# Antibody Fv variants against an ArsR-type helix-turn-helix protein

The target was an HTH arsR-type domain-containing protein, and the sequence used may represent one domain of it. Its site was largely helical, with contributions from loops and a strand.

Target sequence: MKEIKLYNQSTPQSFQIYEKKFKALADQKRLHILYELCQRGETCVCDLTGFLELPQSKLSYHLKLLLDANLIKKETKGTWSYYDINKKEVDALLSEQLCCIFRPMS

Starting Fv: VH: QVQLVQSGAEVKKPGASVKVSCKAFGYTFTIHKIHWVRQAPGQGLEWVGWINIGFGVTNYAQKFQGRVTMTRDTSISTAYMELSRLRSDDTAVYYCARDLLTKGGNMALDYWGQGTMVTVSS VL: DIQMTQSPSSVSASVGDRVTIACRASQSVRNRLNWYQQRPGKAPQLLIYAASTLHSGVPSRFSGSGSGTDFTLTINSLQPEDFATYYCQQSEGGRLTFGGGTKLEIK

Residues are numbered sequentially along each chain, not by an antibody scheme, and binder residues are marked VH or VL. Each round made substitutions in the parent, meaning the best design up to that point. All structures and binding effects were computed rather than measured.

1. Per the model, VH Leu101→Ile with VH Thr102→Val moved binding downward from the starting design. In the parent's CDR-H3, VH Leu101 rested against target Gln39, while VH Thr102 only grazed target Gln39 and Arg40. The substitutions shifted one side-chain branch closer to the backbone and replaced a hydroxyl with a methyl. The variant could not be placed reliably on the target, so its contacts were unknown, and it was dropped.

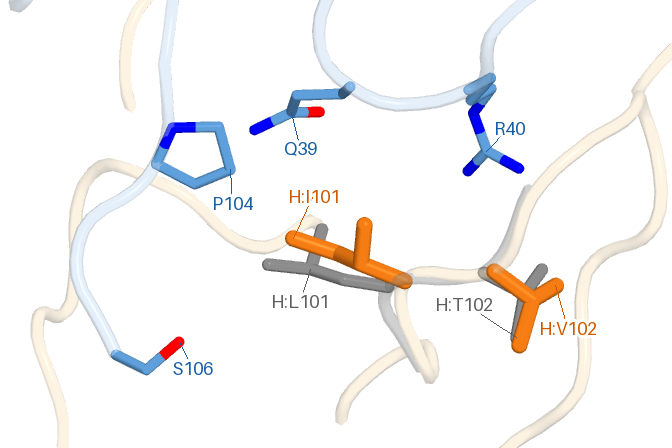
VH Leu101→Ile and Thr102→Val near target Gln39 and Arg40, with old side chains in gray, new ones in orange and target residues in blue. The close-ups each come from a single predicted structure, whose polar contacts are dashed; the text counts only contacts that most of the models share.

2. VH Val57→Ile with VH Thr102→Val was predicted to weaken binding. VH Val57, in CDR-H2, had lain against target His32, and isoleucine kept its hydrophobic character while adding a carbon. No dependable complex emerged to show whether the extra bulk fitted, and the parent was retained.

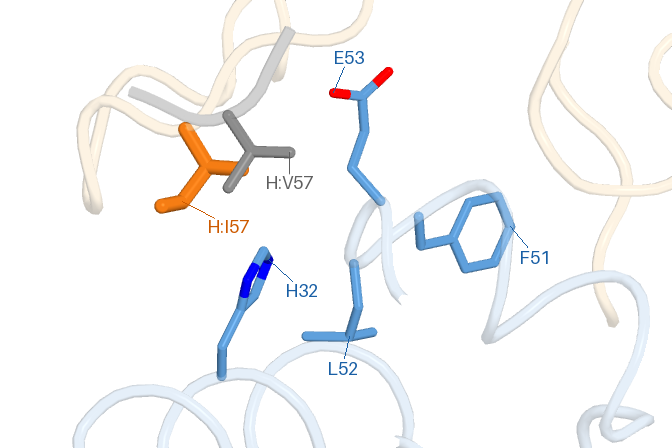
VH Val57→Ile with target His32, Phe51, Leu52 and Glu53.

3. For VH Thr102→Val alone, the computed binding verdict was unfavorable. The threonine had made only marginal contact with target Gln39 and Arg40, and the variant's placement was uncertain, so contacts did not explain the loss. This substitution was enough to set back the starting design and may have contributed in rounds 1 and 2. The parent stayed unchanged.

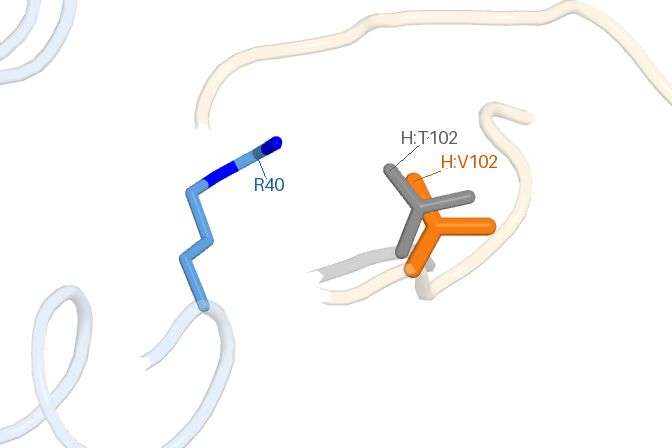
VH Thr102→Val beside target Arg40.

4. Applied to the parent, VH Val57→Tyr with VH Gly104→Ser disfavored predicted binding. VH Val57 had contacted target His32, and the backbone of VH Gly104, in CDR-H3, had hydrogen-bonded to target Arg40. A large aromatic ring may have crowded the first site, or serine may have resisted a loop shape that glycine adopted easily. Without a trustworthy bound structure, both remained conjecture, and neither substitution was kept.

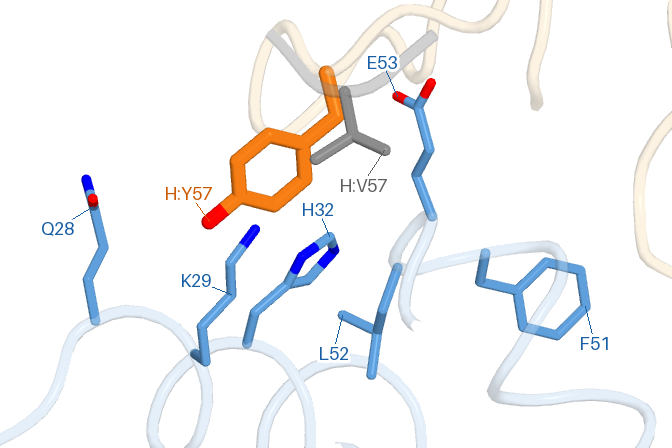
VH Val57→Tyr among target residues including His32, Phe51 and Glu53.

5. After VH Val57→Pro and VH Gly105→Glu, modelled binding fell relative to the parent. Proline removed a backbone NH and restricted the chain where VH Val57 had met target His32. Glutamate added bulk and negative charge where VH Gly105, in CDR-H3, had skimmed target Arg40, Asp47 and Phe51. Backbone strain or repulsion from target Asp47 was plausible, but the binding geometry was unresolved. The pair was discarded.

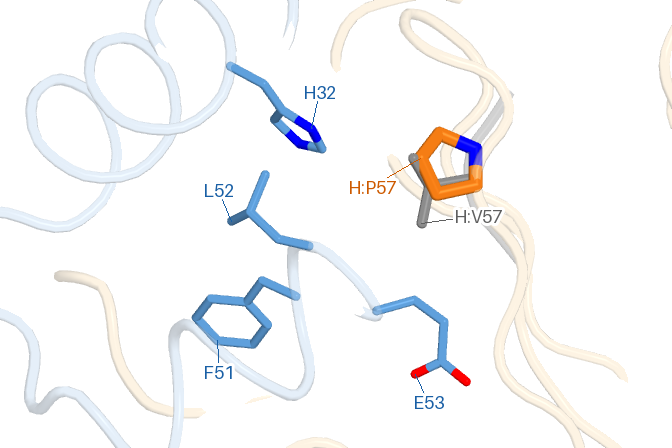
VH Val57→Pro, overlaid on the parent's pose, with target His32, Phe51, Leu52 and Glu53.

6. VH Thr58→Ala with VH Asp99→Glu weakened computed binding. VH Thr58, in CDR-H2, had scarcely reached target Glu53, whereas VH Asp99, in CDR-H3, had formed a salt bridge with target Arg40. Glutamate preserved that negative charge on a longer side chain, and alanine removed a hydroxyl and a branch. The variant had no reliable placement, the two effects could not be separated, and the parent stood.

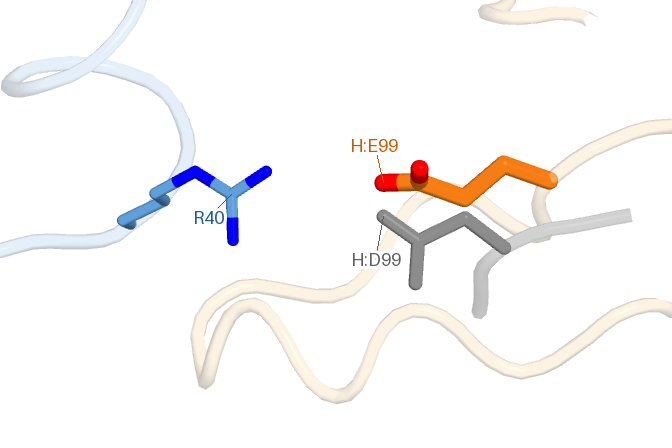
VH Asp99→Glu beside target Arg40.

7. For VH Asp99→Lys, the predicted verdict on binding was unfavorable. The acidic partner of target Arg40 became a positive residue, at a site where VH Lys33 already lay close to that arginine. The model gave no firm bound arrangement, but loss of the salt bridge and added repulsion were a likely explanation. Lysine was not carried forward.

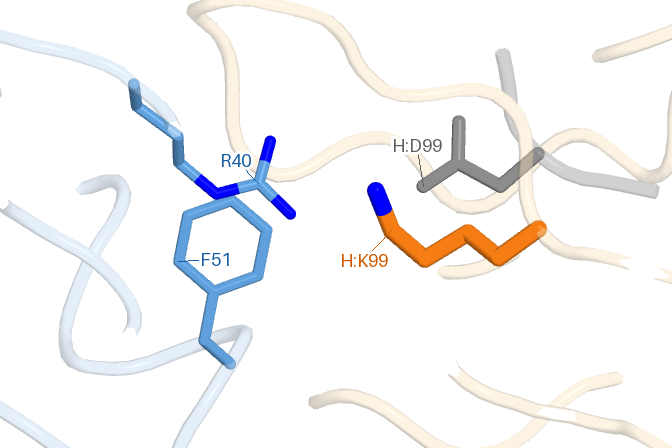
VH Asp99→Lys with target Arg40 and Phe51.

8. Introduced into the parent, VH Phe55→Leu with VH Asp99→Phe disfavored modelled binding. The ring of VH Phe55, in CDR-H2, had lain against target His32 and Tyr35, and leucine offered a smaller, nonaromatic surface. Phenylalanine at VH 99 had no charge with which to replace the salt bridge to target Arg40. Either change could have mattered, but the complex was too uncertain to tell, and both were dropped.

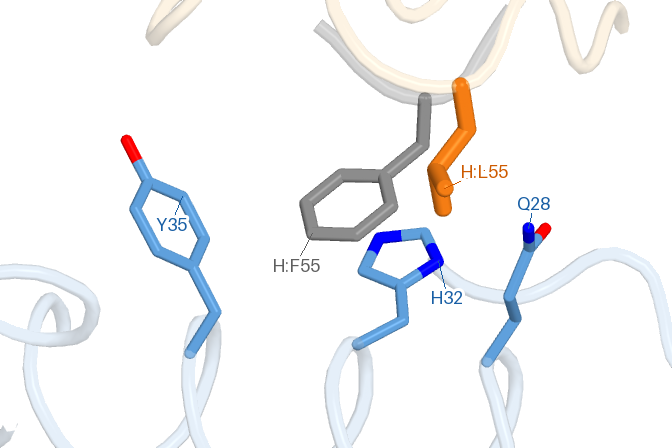
VH Phe55→Leu, overlaid on the parent's pose, with target Gln28, His32 and Tyr35.

9. Per the model, VH Gly54→Leu with VH Thr102→Val moved binding upward. VH Gly54, in CDR-H2, had made no consistent target contact, whereas leucine settled against target Tyr35. VH Val102 only brushed target Arg40. Elsewhere, VH Asn59 gained contact with target Glu53, and the backbone of VH Ile31 lost its hydrogen bond to target Tyr35. This variant differed from that of round 3 only by the leucine, which pointed to VH Leu54 as the source of the gain, probably through burial of nonpolar surface against the tyrosine ring. Both substitutions entered the new parent.

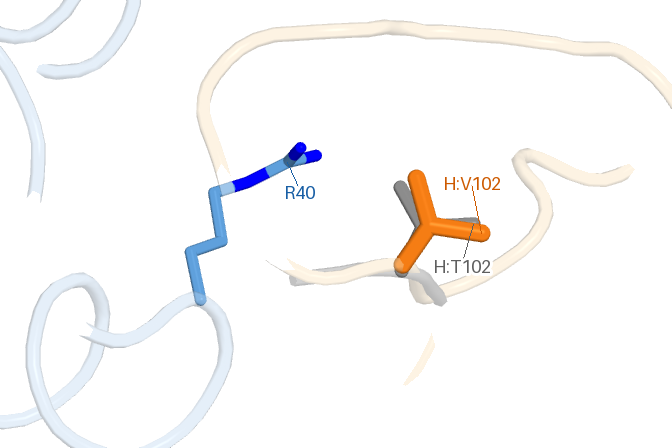
VH Thr102→Val next to target Arg40.

10. VH Lys103→Glu with VL Gly93→Asn was predicted to weaken binding. VH Lys103, in CDR-H3, had leaned on target Arg40, and the backbone of VL Gly93, in CDR-L3, had hydrogen-bonded to target Asp47. An acid near an arginine looked complementary, but the lysine's long chain may have supplied useful packing, or the VL loop may have needed glycine's flexibility. No credible complex was available to distinguish these ideas, and the parent was kept.

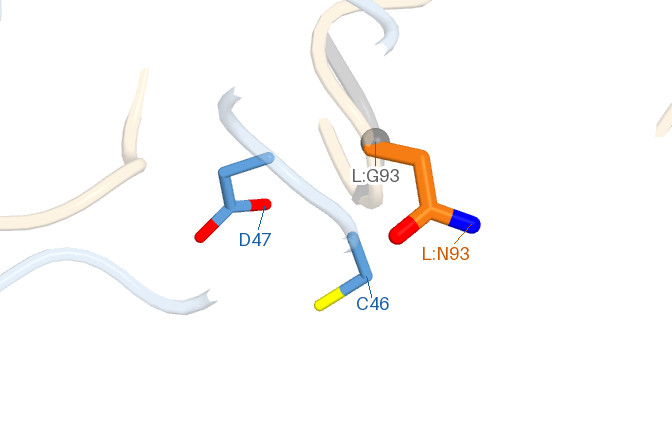
VL Gly93→Asn with target Cys46 and Asp47.

11. For VH Asn52→Asp with VH Asp99→Glu, the computed binding verdict was favorable. VH Asn52, in CDR-H2, had hydrogen-bonded to target His32 and Glu36. Aspartate kept the histidine bond but placed a like charge near target Glu36, a cost perhaps softened by that residue's salt bridge with VH Lys33. VH Glu99 maintained the salt bridge to target Arg40, and VH Lys103 gained a hydrogen bond to the backbone of target Gln39. Neither substitution was tested alone, and VH Glu99 had been part of a losing pair in round 6, so the gain belonged to the combination. It became the parent.

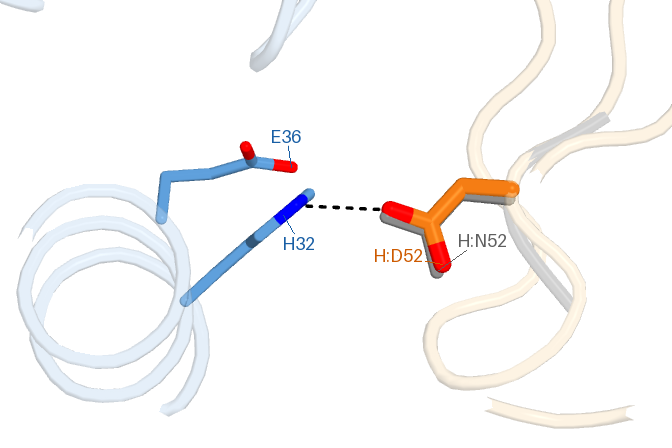
VH Asn52→Asp with target His32 and Glu36.

12. Applied to the parent, VH Asp52→Asn with VH Phe55→His strongly disfavored predicted binding. Both positions had engaged target His32, VH Asp52 through a hydrogen bond and VH Phe55 through ring contact that extended to target Tyr35. Restoring asparagine removed a charge, while histidine supplied a smaller, more polar ring. Together they may have undermined this patch, although the model settled on no convincing orientation. Both were rejected.

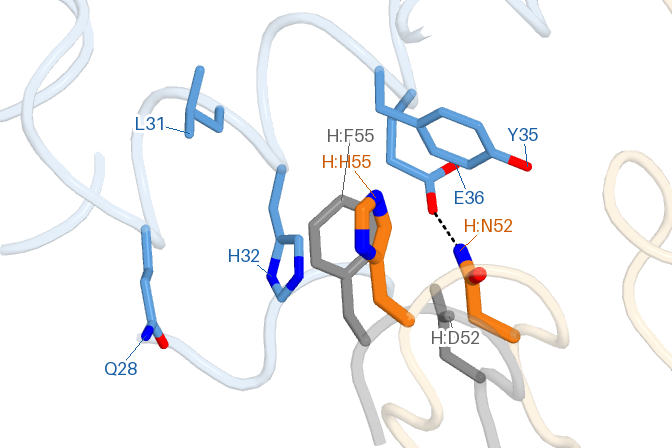
VH Phe55→His and Asp52→Asn near target residues including His32, Tyr35 and Glu36.

13. After VH Asn106→Gln and VL Gly93→Lys, modelled binding moved downward. The backbone of VH Asn106, in CDR-H3, had hydrogen-bonded to target Arg40, which glutamine hardly reached. VL Lys93 kept the backbone bond to target Asp47 and added contact with target Cys46. However, VH Lys103 lost its bond to target Gln39, and VH Gly104 lost a backbone bond to target Arg40. The loosened CDR-H3 network apparently outweighed the added contact, and the parent remained.

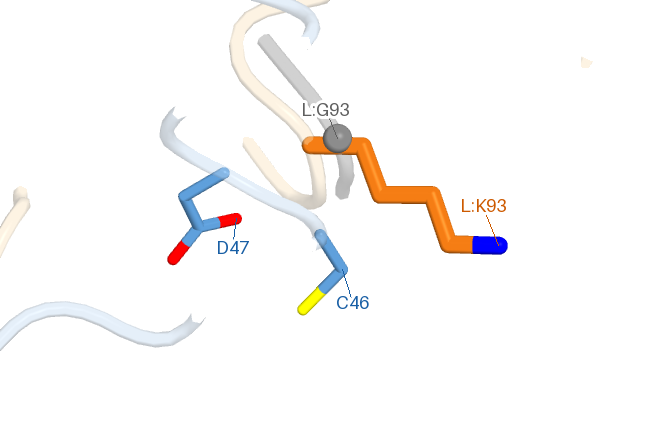
VL Gly93→Lys with target Cys46 and Asp47.

14. VH Ile31→Pro with VH Gly105→Pro had essentially no effect on predicted binding. VH Ile31, in CDR-H1, had rested on target Met105, while its replacement only grazed target Tyr35. VH Pro105 turned a glancing contact with target Asp47 into a closer fit. VH Lys103 gained a hydrogen bond to the backbone of target Cys38, but VH Asn106 lost its backbone bond to target Arg40. Gains and losses may have cancelled, and the prolines were not adopted.

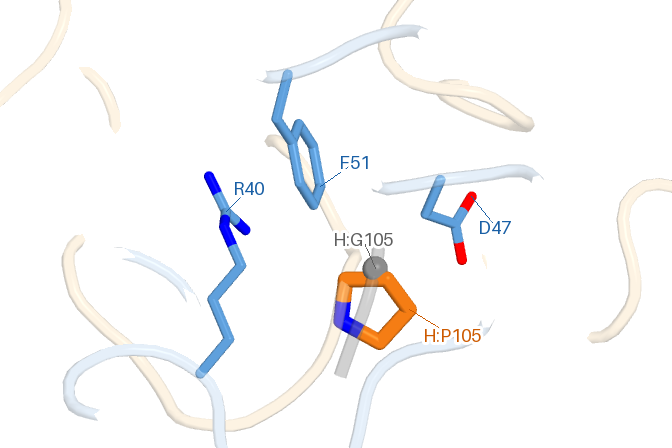
VH Gly105→Pro with target Arg40, Asp47 and Phe51.

15. For VL Arg32→His, the computed binding verdict was strongly favorable. In CDR-L1, a salt bridge to target Asp47 became a hydrogen bond to the same residue, an exchange that did not itself explain so large a gain. VL Arg30 already paired with that aspartate, so a compact, mostly neutral histidine may have relieved crowding of positive charge and cost less to immobilize and desolvate. This variant became the parent.

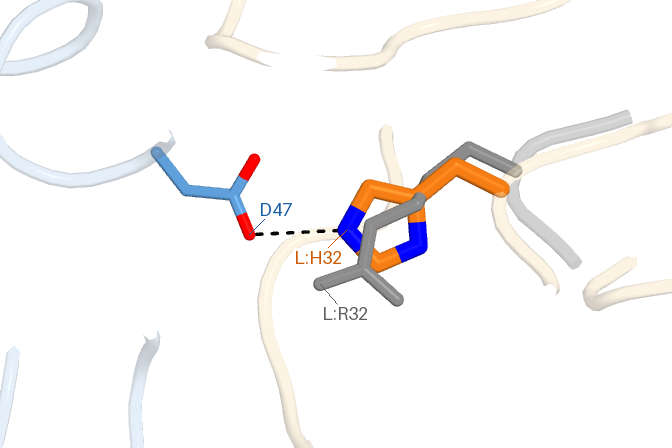
VL Arg32→His beside target Asp47.

16. Introduced into the parent, VH Lys33→Tyr with VH Leu101→Ile strongly disfavored modelled binding. VH Lys33, in CDR-H1, had formed a salt bridge with target Glu36 while lying near target Arg40. Tyrosine removed the like-charge pairing but offered the glutamate only a hydrogen bond. VH Ile101 sat more firmly on target Gln39 than leucine had, and VH Asn59 gained a hydrogen bond to target Glu53. Meanwhile, VH Val57 came away from target His32, and VH Lys103 lost its hold on target Gln39 and Arg40. The missing salt bridge was a plausible cause, though not isolated, and neither substitution was kept.

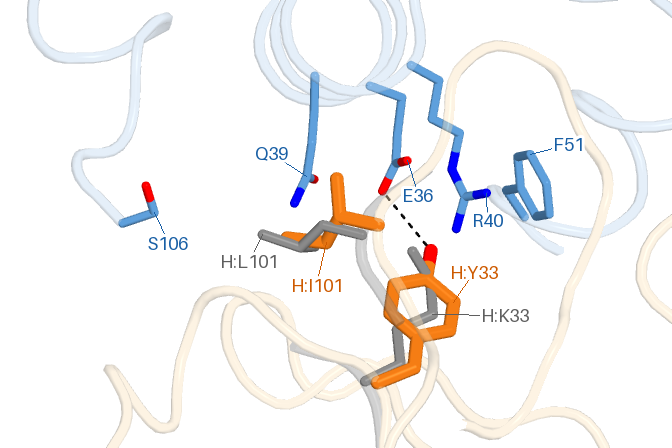
VH Lys33→Tyr and Leu101→Ile near target residues including Glu36, Gln39 and Arg40.

17. Per the model, VH Asp52→Leu with VH Leu101→Tyr moved binding sharply downward. VH Leu52 exchanged the hydrogen bond to target His32 for nonpolar contact with target His32 and Tyr35. Where VH Leu101 had only brushed target Gln39, tyrosine pressed against it and hydrogen-bonded to the backbone of target Cys38 and Gln39. VH Ile31 regained its backbone bond to target Tyr35. However, VH Trp50 lost contact with target Gly50, and VH Lys103 again lost its interactions with target Gln39 and Arg40. The new contacts apparently failed to replace those displaced, and the parent was retained.

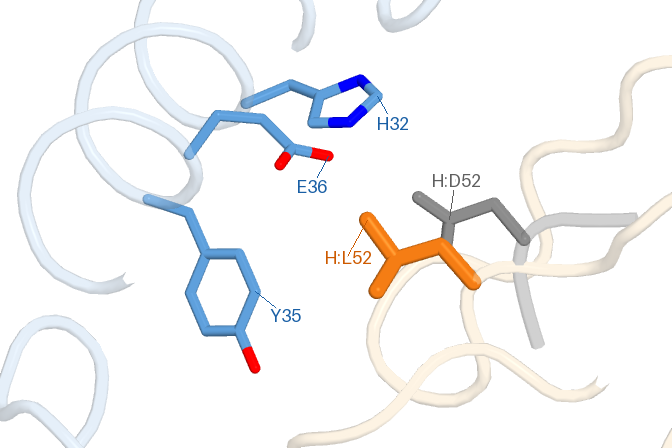
VH Asp52→Leu with target His32, Tyr35 and Glu36.

18. VH Gly104→Asn weakened predicted binding. Asparagine preserved the backbone hydrogen bonds that glycine had made to target Arg40, so the contacts did not account for the decline. The loop may have required a conformation that was costly for a residue with a side chain, an inference also consistent with the serine variant in round 4. Glycine was kept.

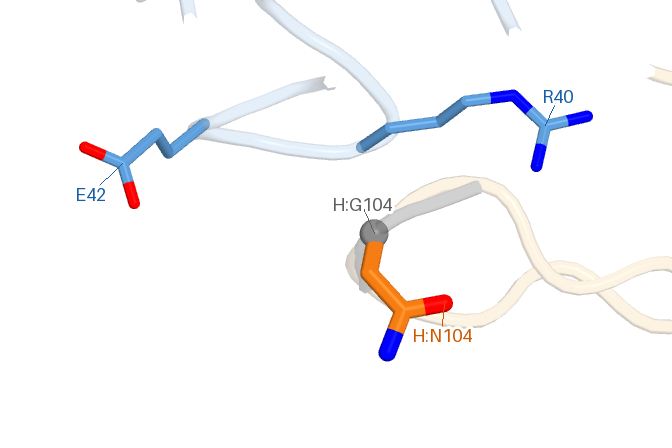
VH Gly104→Asn with target Arg40 and Glu42.

The best design overall came from round 15. It carried VH Asn52→Asp, Gly54→Leu, Asp99→Glu and Thr102→Val, together with VL Arg32→His. Its predicted binding ranked far above that of the starting design, and its interface was modelled with confidence.

Final Fv: VH: QVQLVQSGAEVKKPGASVKVSCKAFGYTFTIHKIHWVRQAPGQGLEWVGWIDILFGVTNYAQKFQGRVTMTRDTSISTAYMELSRLRSDDTAVYYCARELLVKGGNMALDYWGQGTMVTVSS VL: DIQMTQSPSSVSASVGDRVTIACRASQSVRNHLNWYQQRPGKAPQLLIYAASTLHSGVPSRFSGSGSGTDFTLTINSLQPEDFATYYCQQSEGGRLTFGGGTKLEIK

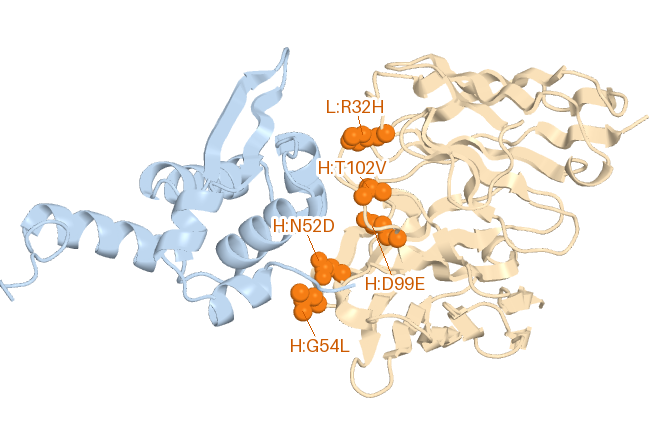
The whole final complex, with the target in pale blue, the binder in pale orange and side chains that differ from the start as orange spheres.

Against this target, the predictions favored a CDR-H2 that combined hydrophobic packing with a polar contact. VH Leu54, Phe55 and Val57 covered target His32 and Tyr35, while VH Asp52 hydrogen-bonded to the histidine. VH Trp50 and Met107 lay against target Phe51 but were never varied. The charged part of the site was best served by lysine at VH 33 for target Glu36 and an acid at VH 99 for target Arg40, which was also held by VH Lys103 and the backbones of VH Gly104 and Asn106. At target Asp47, the preferred arrangement was a salt bridge from VL Arg30, a hydrogen bond from a compact histidine at VL 32 and a backbone bond from VL Gly93.

The predictions argued most directly against lysine at VH 99, asparagine at VH 104 and arginine at VL 32. On the less certain evidence of paired substitutions, they also discouraged replacing VH Lys33, Phe55, Val57 or Leu101, making VH 52 hydrophobic, or enlarging VL Gly93. Extra contacts brought no predicted benefit when they came at the expense of the CDR-H3 network around target Gln39 and Arg40.